The target, a thioredoxin fold domain-containing protein from Microvirga: MQRRTFLTLAAGLSGGALLPGRADAGAAEMAFARVTTPNEFDTAVARARDQHKPILVYVTADWCPVCGSVDRQVFSNPIIMIRLYPIALIRADVSMISDGNRALMQRLRVPGPPTMFFMGPKGGGEIPRTRLTGSVNANLFLDTLNLTGF

The starting design, an 84-residue minibinder: MLEVLMLINQLKDPEPKAFAMEMNGHWVGDITMAEKDIKTAKEEGGEEAEKELALLKAALQMFLRNYAKFKANVEMLLEDEANQ

Predicted complex (target, then binder):
């Protein structure tokens, strides 16, 4: 029976499980601009729009084990990494549960991590039907990305 | 875990409530499995099981700390509803 195997994976969640392949973490690390407050978020959005890029917003936290699964299934997936190349990536890090984090979650109308959605390259807010909350696998993410046309 | 479920049930907005229920289910599953693995390791005994038991207990404590942060997230959702 694999009872020890399960907890070995759980013990790795505290930090190790988020490091895909360990030696490859730098190459697999997404170019996410990390933001923790509404002001940082607005700056990141403005920068992305100056580059004429569509935007993926990903709300995550280090205390969220579902977020580790999402990172492995979606953001370490090579096919997805290729598809995300032309997209500006914003990581809203709500690990601290600070006043800034709370304000950011309220601004984005996020119930908690993990949550993600897309924004267009020219302006406007969240693109309708692109919001994903909770568990997300590669197929669901790709279906959602395909809806955007990016 | 009953306390957090009672908090989630106080949410009136169905979308945040459904989200919190899903996340709580993942937490309950992880914590319950860690507790079961600890019980199993205690029953087996021996030197290898004792080494594994220390790791299992450390992992459970980490899960409980992170679950408390999830509880804080649910409390924030309740405060947001109350202020609307």

The binder's second and third helices lay across two regions of the target. One centred on W63, P65 and V66, with the P111–P114 and T133–S135 loops, I97 and R102 nearby. The other was the N-terminal helix, where R3 and R4 adjoined the hydrophobic F6 and L7. All structures and outcomes here were computed predictions, not measurements. Each variant was built on the best design so far, called the template.

## H26M and E52Y

Binder H26 lay against target V66 and hydrogen-bonded to S135, while E52 formed a salt bridge with target R3. Owing to these substitutions, the predicted complex weakened sharply. The variant could not be placed reliably, so the loss of those polar contacts was only a possible cause.

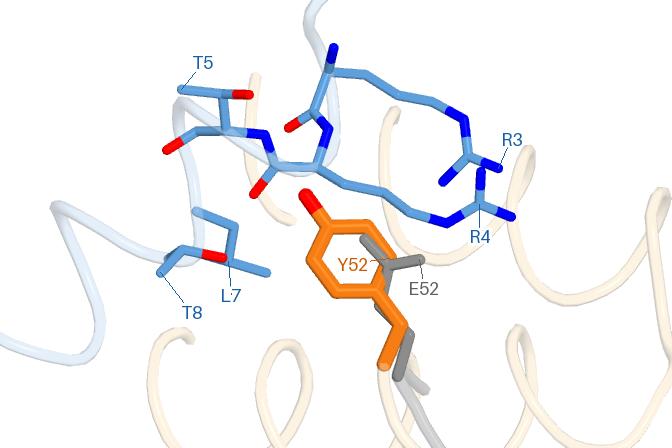
E52Y overlaid on the template's pose, with the old side chain gray, the new one orange, and target residues including R3, R4 and L7 blue. Here and below, any dashes link polar atoms that lie close in one sampled model; the text counts only contacts that most of the models share.

## F19W

F19, on the binder's second helix, rested on target P111–P113, T133 and G134. The substitution merited a look because it improved predicted binding, and it was kept. Tryptophan also reached target W63 and hydrogen-bonded to the backbone of G112 and P113. A larger ring with an NH donor probably suited this exposed loop backbone.

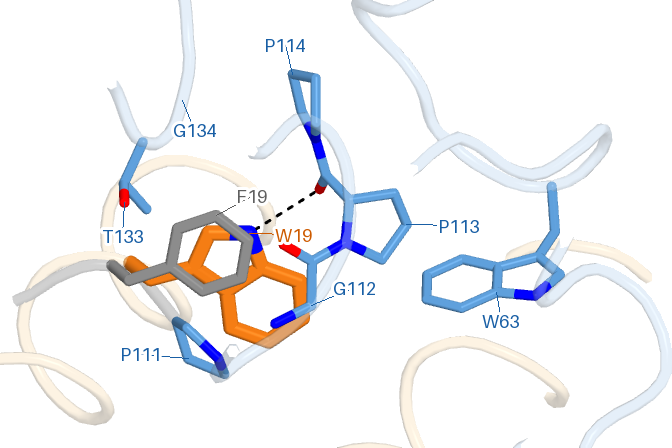
F19W among target W63, P111–P114, T133 and G134.

## W27A and T40E

Binder W27 leaned on target P65, and T40 grazed target R3. Set against the template, this variant was a stronger predicted binder and replaced it. Both new residues only brushed those same partners, so the contacts did not explain the gain. Less crowding or attraction to the arginine may have contributed.

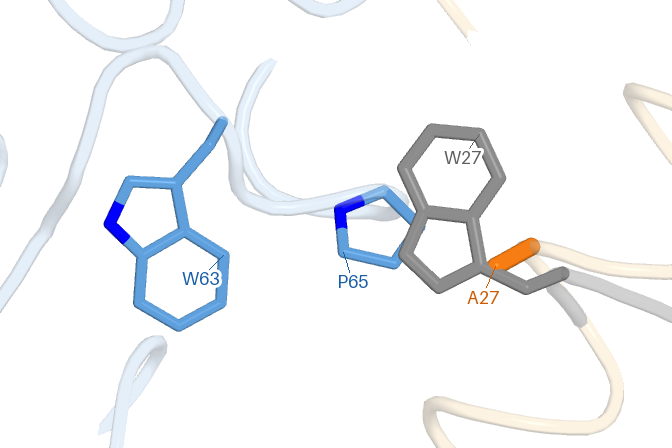
W27A beside target W63 and P65.

## P16D, E40D and E52Y

Binder P16 sat against target P111, while E40 and E52 skimmed target R3 and R4, respectively. The variant was predicted to bind far worse and gave no dependable pose. Both variants containing E52Y had now fared badly, though neither isolated it.

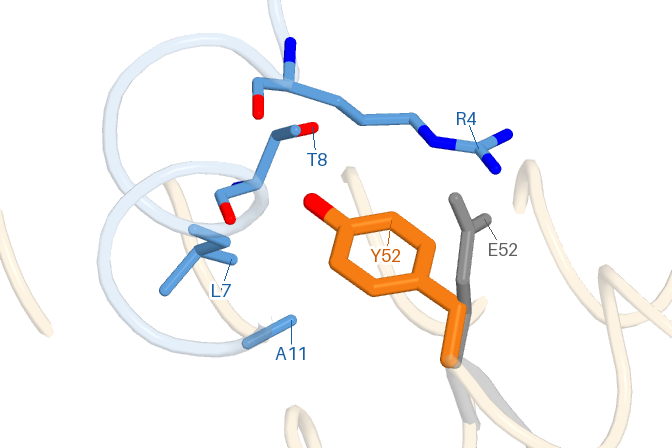
E52Y overlaid on the template's pose, near target R4, L7 and T8.

## H26Q and K69N

Binder H26 touched target P65 and V66 and hydrogen-bonded to S135; K69 lay along target W63 and I97. With these substitutions, the modelled complex weakened greatly. Q26 kept the packing without the hydrogen bond, and the shorter N69 no longer reached I97. Either loss could have mattered.

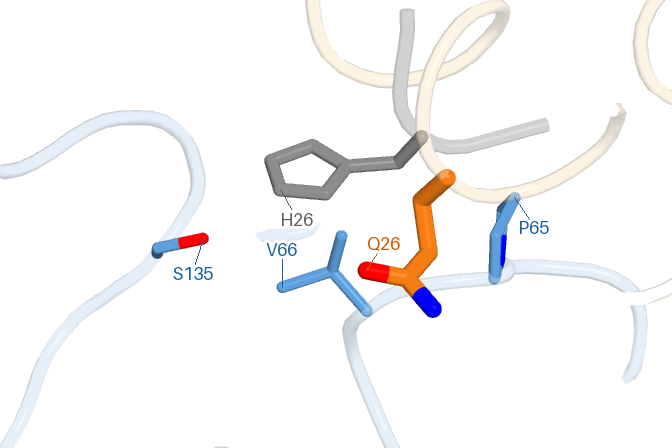
H26Q with target P65, V66 and S135.

## A72V

A72, on the binder's third helix, just reached target I97. The substitution was of interest for leaving predicted binding about the same, and it was not kept. Valine made fuller contact with I97, but that extra packing apparently added little.

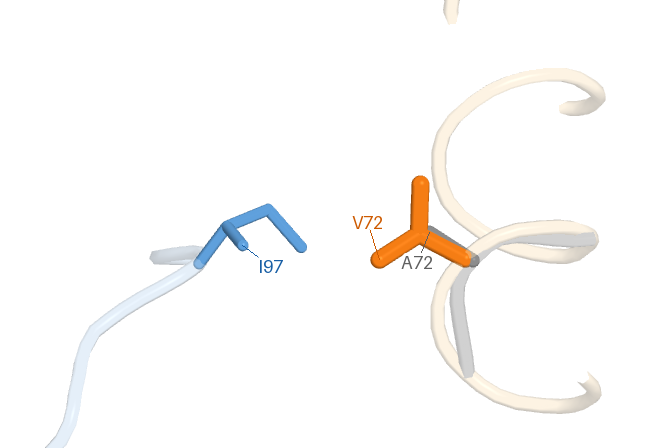
A72V beside target I97.

## E22Q and M76D

Binder E22 hydrogen-bonded to the backbone and side chain of target S135, and M76 rested on target I97 and R102. Against the template, this was a much weaker predicted binder, with no trustworthy pose. Glutamine may have been a poorer acceptor, or aspartate's charge unwelcome beside I97.

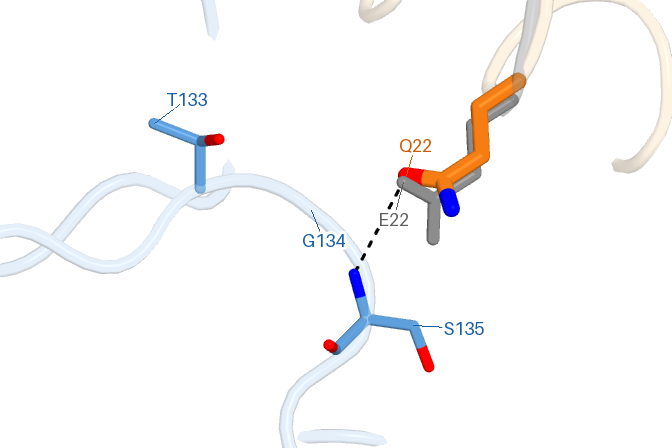
E22Q near target T133, G134 and S135.

## N66Q

Binder N66 lay against target W63. The variant bound worse in the prediction. Glutamine kept that contact and added a hydrogen bond to the backbone of target D62, so the contacts did not account for the decline. Perhaps the longer side chain fitted less comfortably.

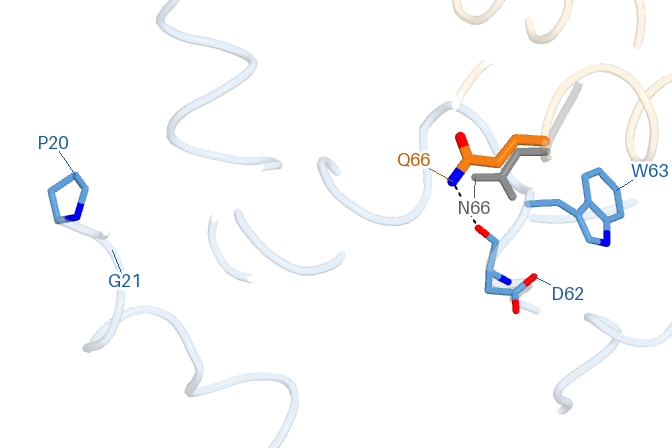
N66Q beside target D62 and W63.

## A27K, A34M and E40A

Binder A27 and E40 lightly touched target P65 and R3, respectively, while A34 had no consistent partner. Owing to the three substitutions, the predicted complex weakened severely. No reliable pose emerged, though long side chains in place of two alanines might have crowded the interface.

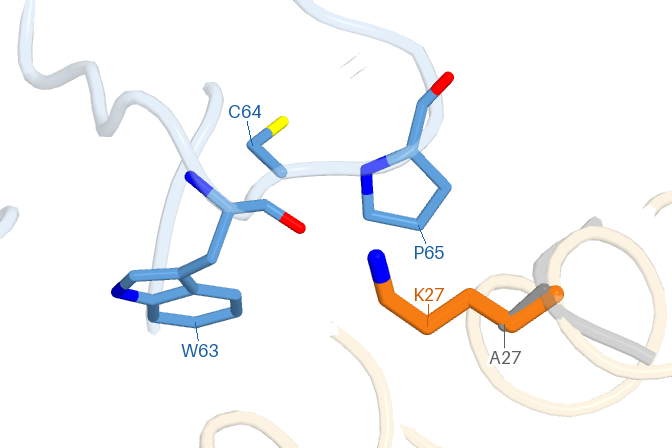
A27K overlaid on the template's pose, near target W63, C64 and P65.

## M33Y, D37F and M76W

Binder M33 touched target F6, D37 grazed target R3, and M76 lay on target I97 and R102. The set deserved attention because it improved predicted binding, and it became the template. Y33 contacted target M1 and F6, F37 covered target Q2, R3 and F6, and W76 added target M105 to methionine's partners. The rings probably buried more surface, although none could be credited individually.

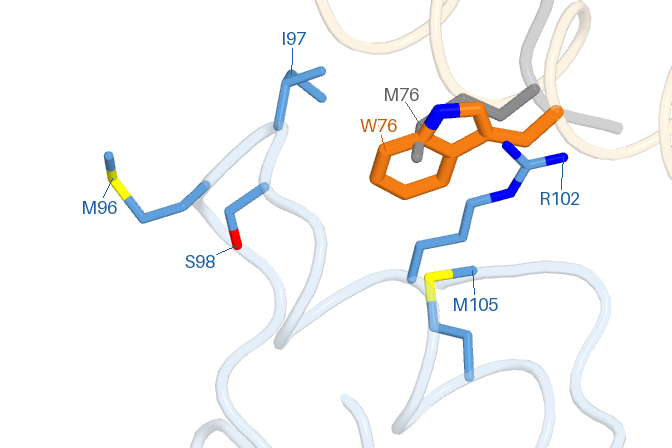
M76W against target I97, R102 and M105.

## F63R and N73W

Binder F63 touched target F6 and L13; N73 met target W63 and hydrogen-bonded to the P111 backbone. The variant was predicted to be roughly equivalent to the template, which stayed. W73 kept both interactions and added target V94, I97, M105 and G112, whereas R63 lost L13, and binder K69 and A72 lost I97. Gains and losses may have cancelled.

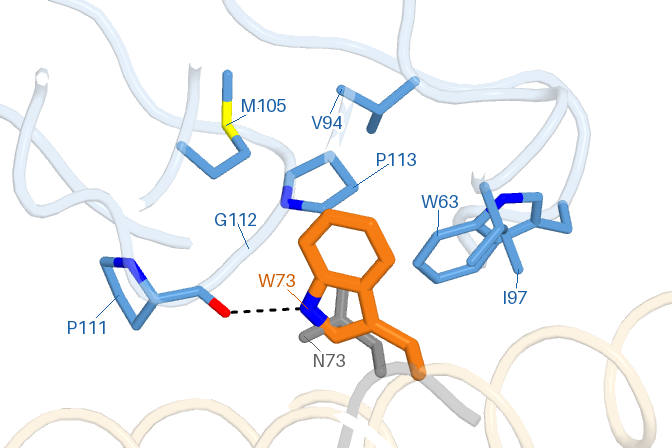
N73W among target W63, V94, I97, M105 and P111.

## H26Q, E52H and L77F

Binder H26 rested on target P65 and V66, and L77 on target P111. E52 formed salt bridges with target R3 and R4 and touched L7. The variant was predicted to bind far worse. Q26 and F77 kept their partners, but H52 disengaged, the pose shifted, and binder Y33 and A34 left target F6. Losing the salt bridges plausibly loosened that end.

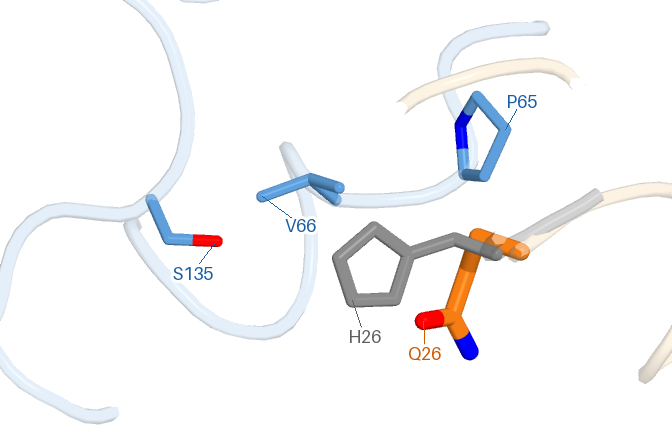
H26Q near target P65, V66 and S135.

## A41L, E52R and L56S

Binder A41 brushed target R3, E52 paired with target R3 and R4, and L56 sat on target F6 and L7. With these substitutions, the computed complex weakened. None of the new residues held a steady contact. Arginine was probably repelled by the target's arginines, and serine seemed too small and polar for the hydrophobic patch.

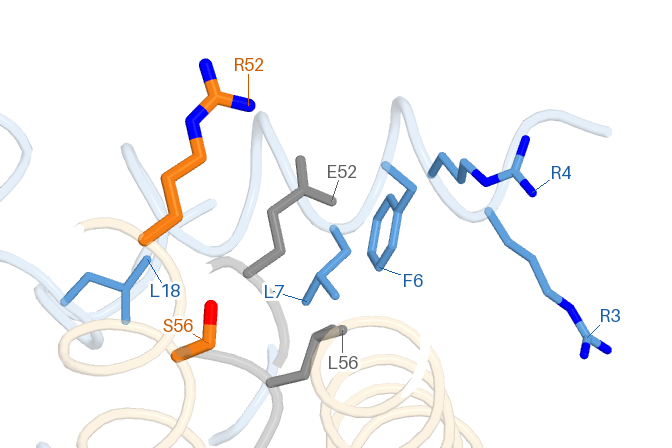
L56S and E52R with target R3, R4, F6 and L7.

## M62R and W76M

Binder M62 touched target S14, and W76 covered target I97, R102 and M105. The pair was notable because it greatly impaired predicted binding. R62 gained a hydrogen bond to the S14 backbone, but M76 missed I97, and binder E22 lost a hydrogen bond to target S135. Methionine had served at 76 in earlier templates, so arginine may have shared responsibility.

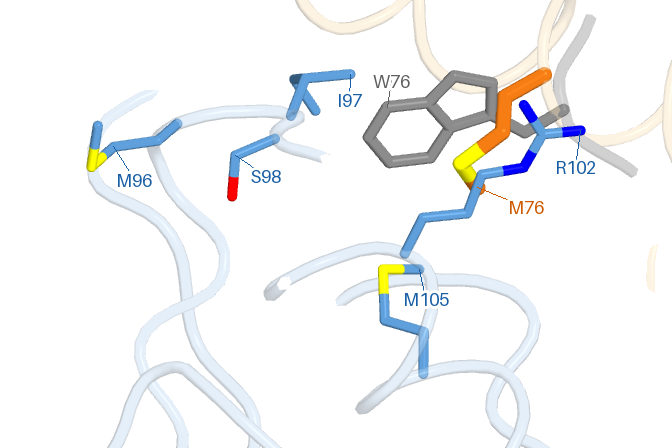
W76M beside target I97, R102 and M105.

## N73T

Binder N73 lay against target W63 and hydrogen-bonded to the P111 backbone. Set against the template, the variant was an equivalent predicted binder and was not adopted. Threonine kept the W63 contact alone, suggesting that the hydrogen bond was dispensable.

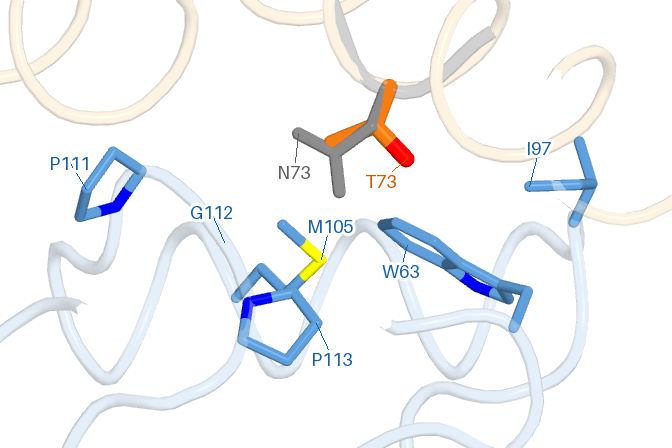
N73T near target W63 and P111.

## Y33E, A41V and N73H

Binder Y33 touched target M1 and F6, A41 skimmed target R3, and N73 engaged target W63 and P111. The variant was predicted to bind about as well, and the template stayed. E33 retained only F6, V41 settled against R3, and H73 added target M105. These gains, with a new salt bridge from binder E40 to R3, may have offset the lost tyrosine.

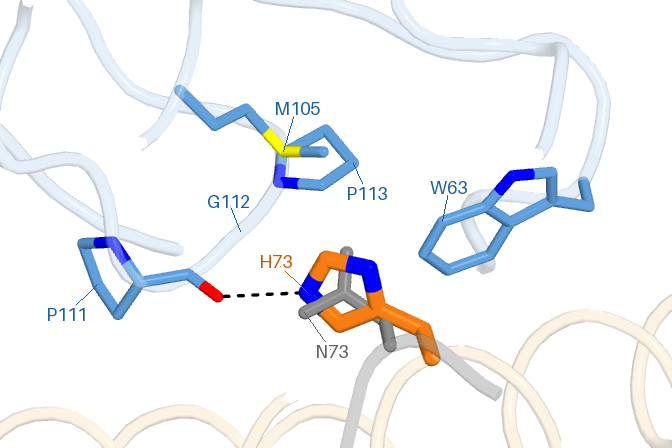
N73H with target W63, M105 and P111.

## E22S, H26N and A58I

Binder E22 hydrogen-bonded to target S135, H26 lay on target P65 and V66, and A58 grazed target L18. Owing to these substitutions, the predicted complex weakened. N26 preserved the packing, while S22 and I58 had no lasting partners. Serine's failure to reach S135 was a likely contributor.

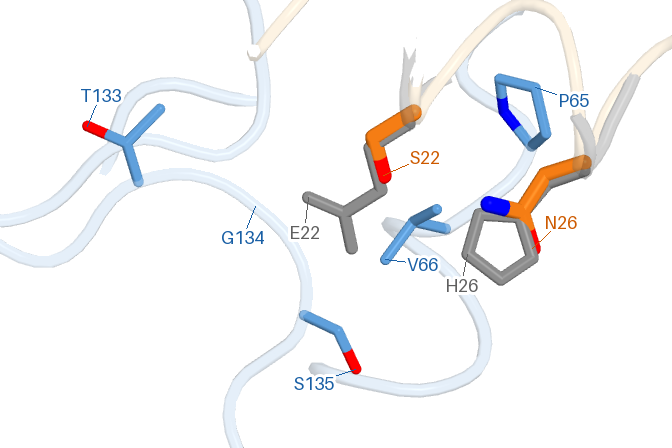
H26N and E22S near target P65, V66 and S135.

## D30Q and E79Q

Binder D30 lay at the edge of target F6 and P65, and E79 formed a salt bridge with target R102. The pair was worth noting because it hardly moved predicted binding, and it was not kept. Q30 hydrogen-bonded to the P65 backbone and Q79 to R102, so neutral hydrogen bonds may have compensated for the lost charge pair.

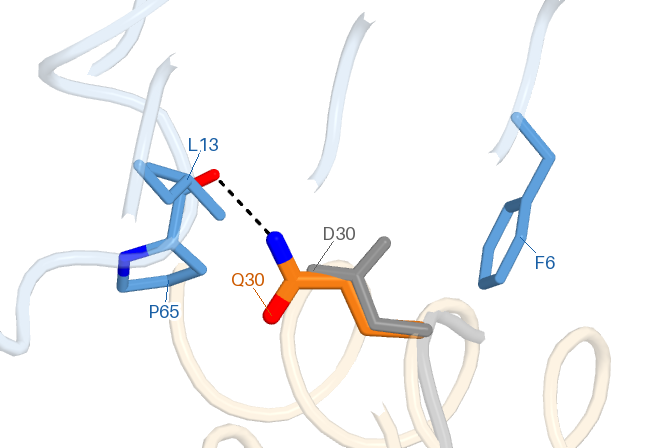
D30Q with target F6, L13 and P65.

## The resulting design

The best design overall: MLEVLMLINQLKDPEPKAWAMEMNGHAVGDITYAEKFIKEAKEEGGEEAEKELALLKAALQMFLRNYAKFKANVEWLLEDEANQ

It carried F19W, W27A, M33Y, D37F, T40E and M76W. It was predicted to bind far better than the start, with a confidently modelled interface.

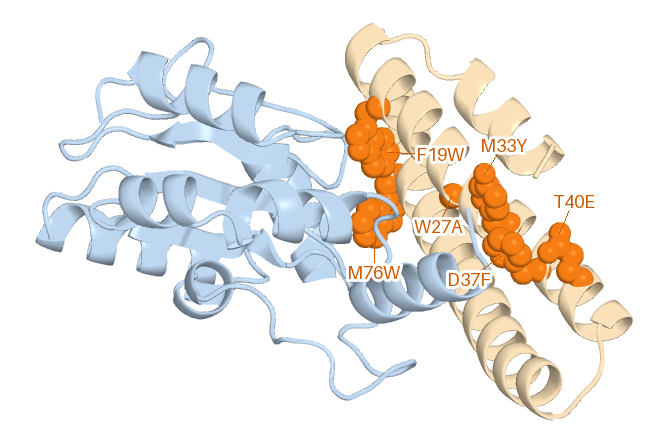
The final complex, with the target pale blue, the binder pale orange, and side chains that differ from the start as orange spheres.

The predictions favored tryptophan at binder position 19, against target W63 and the P111–P113 loop, the only gain traced to a single substitution. As a group, they also favored aromatics at 33 and 37 over target F6, and at 76 over target I97, R102 and M105. Alanine at 27 and glutamate at 40 were favored as a pair.

Combined substitutions suggested keeping binder E22 and H26 near target S135 and V66, E52 opposite target R3 and R4, and L56 on target F6 and L7. Binder position 73 was permissive, and valine at 72 added little. The predictions argued against glutamine at 66 and, less directly, against aspartate or methionine at 76, arginine at 62, long side chains at 27 and 34, and removing the negative charge at 22 or 52.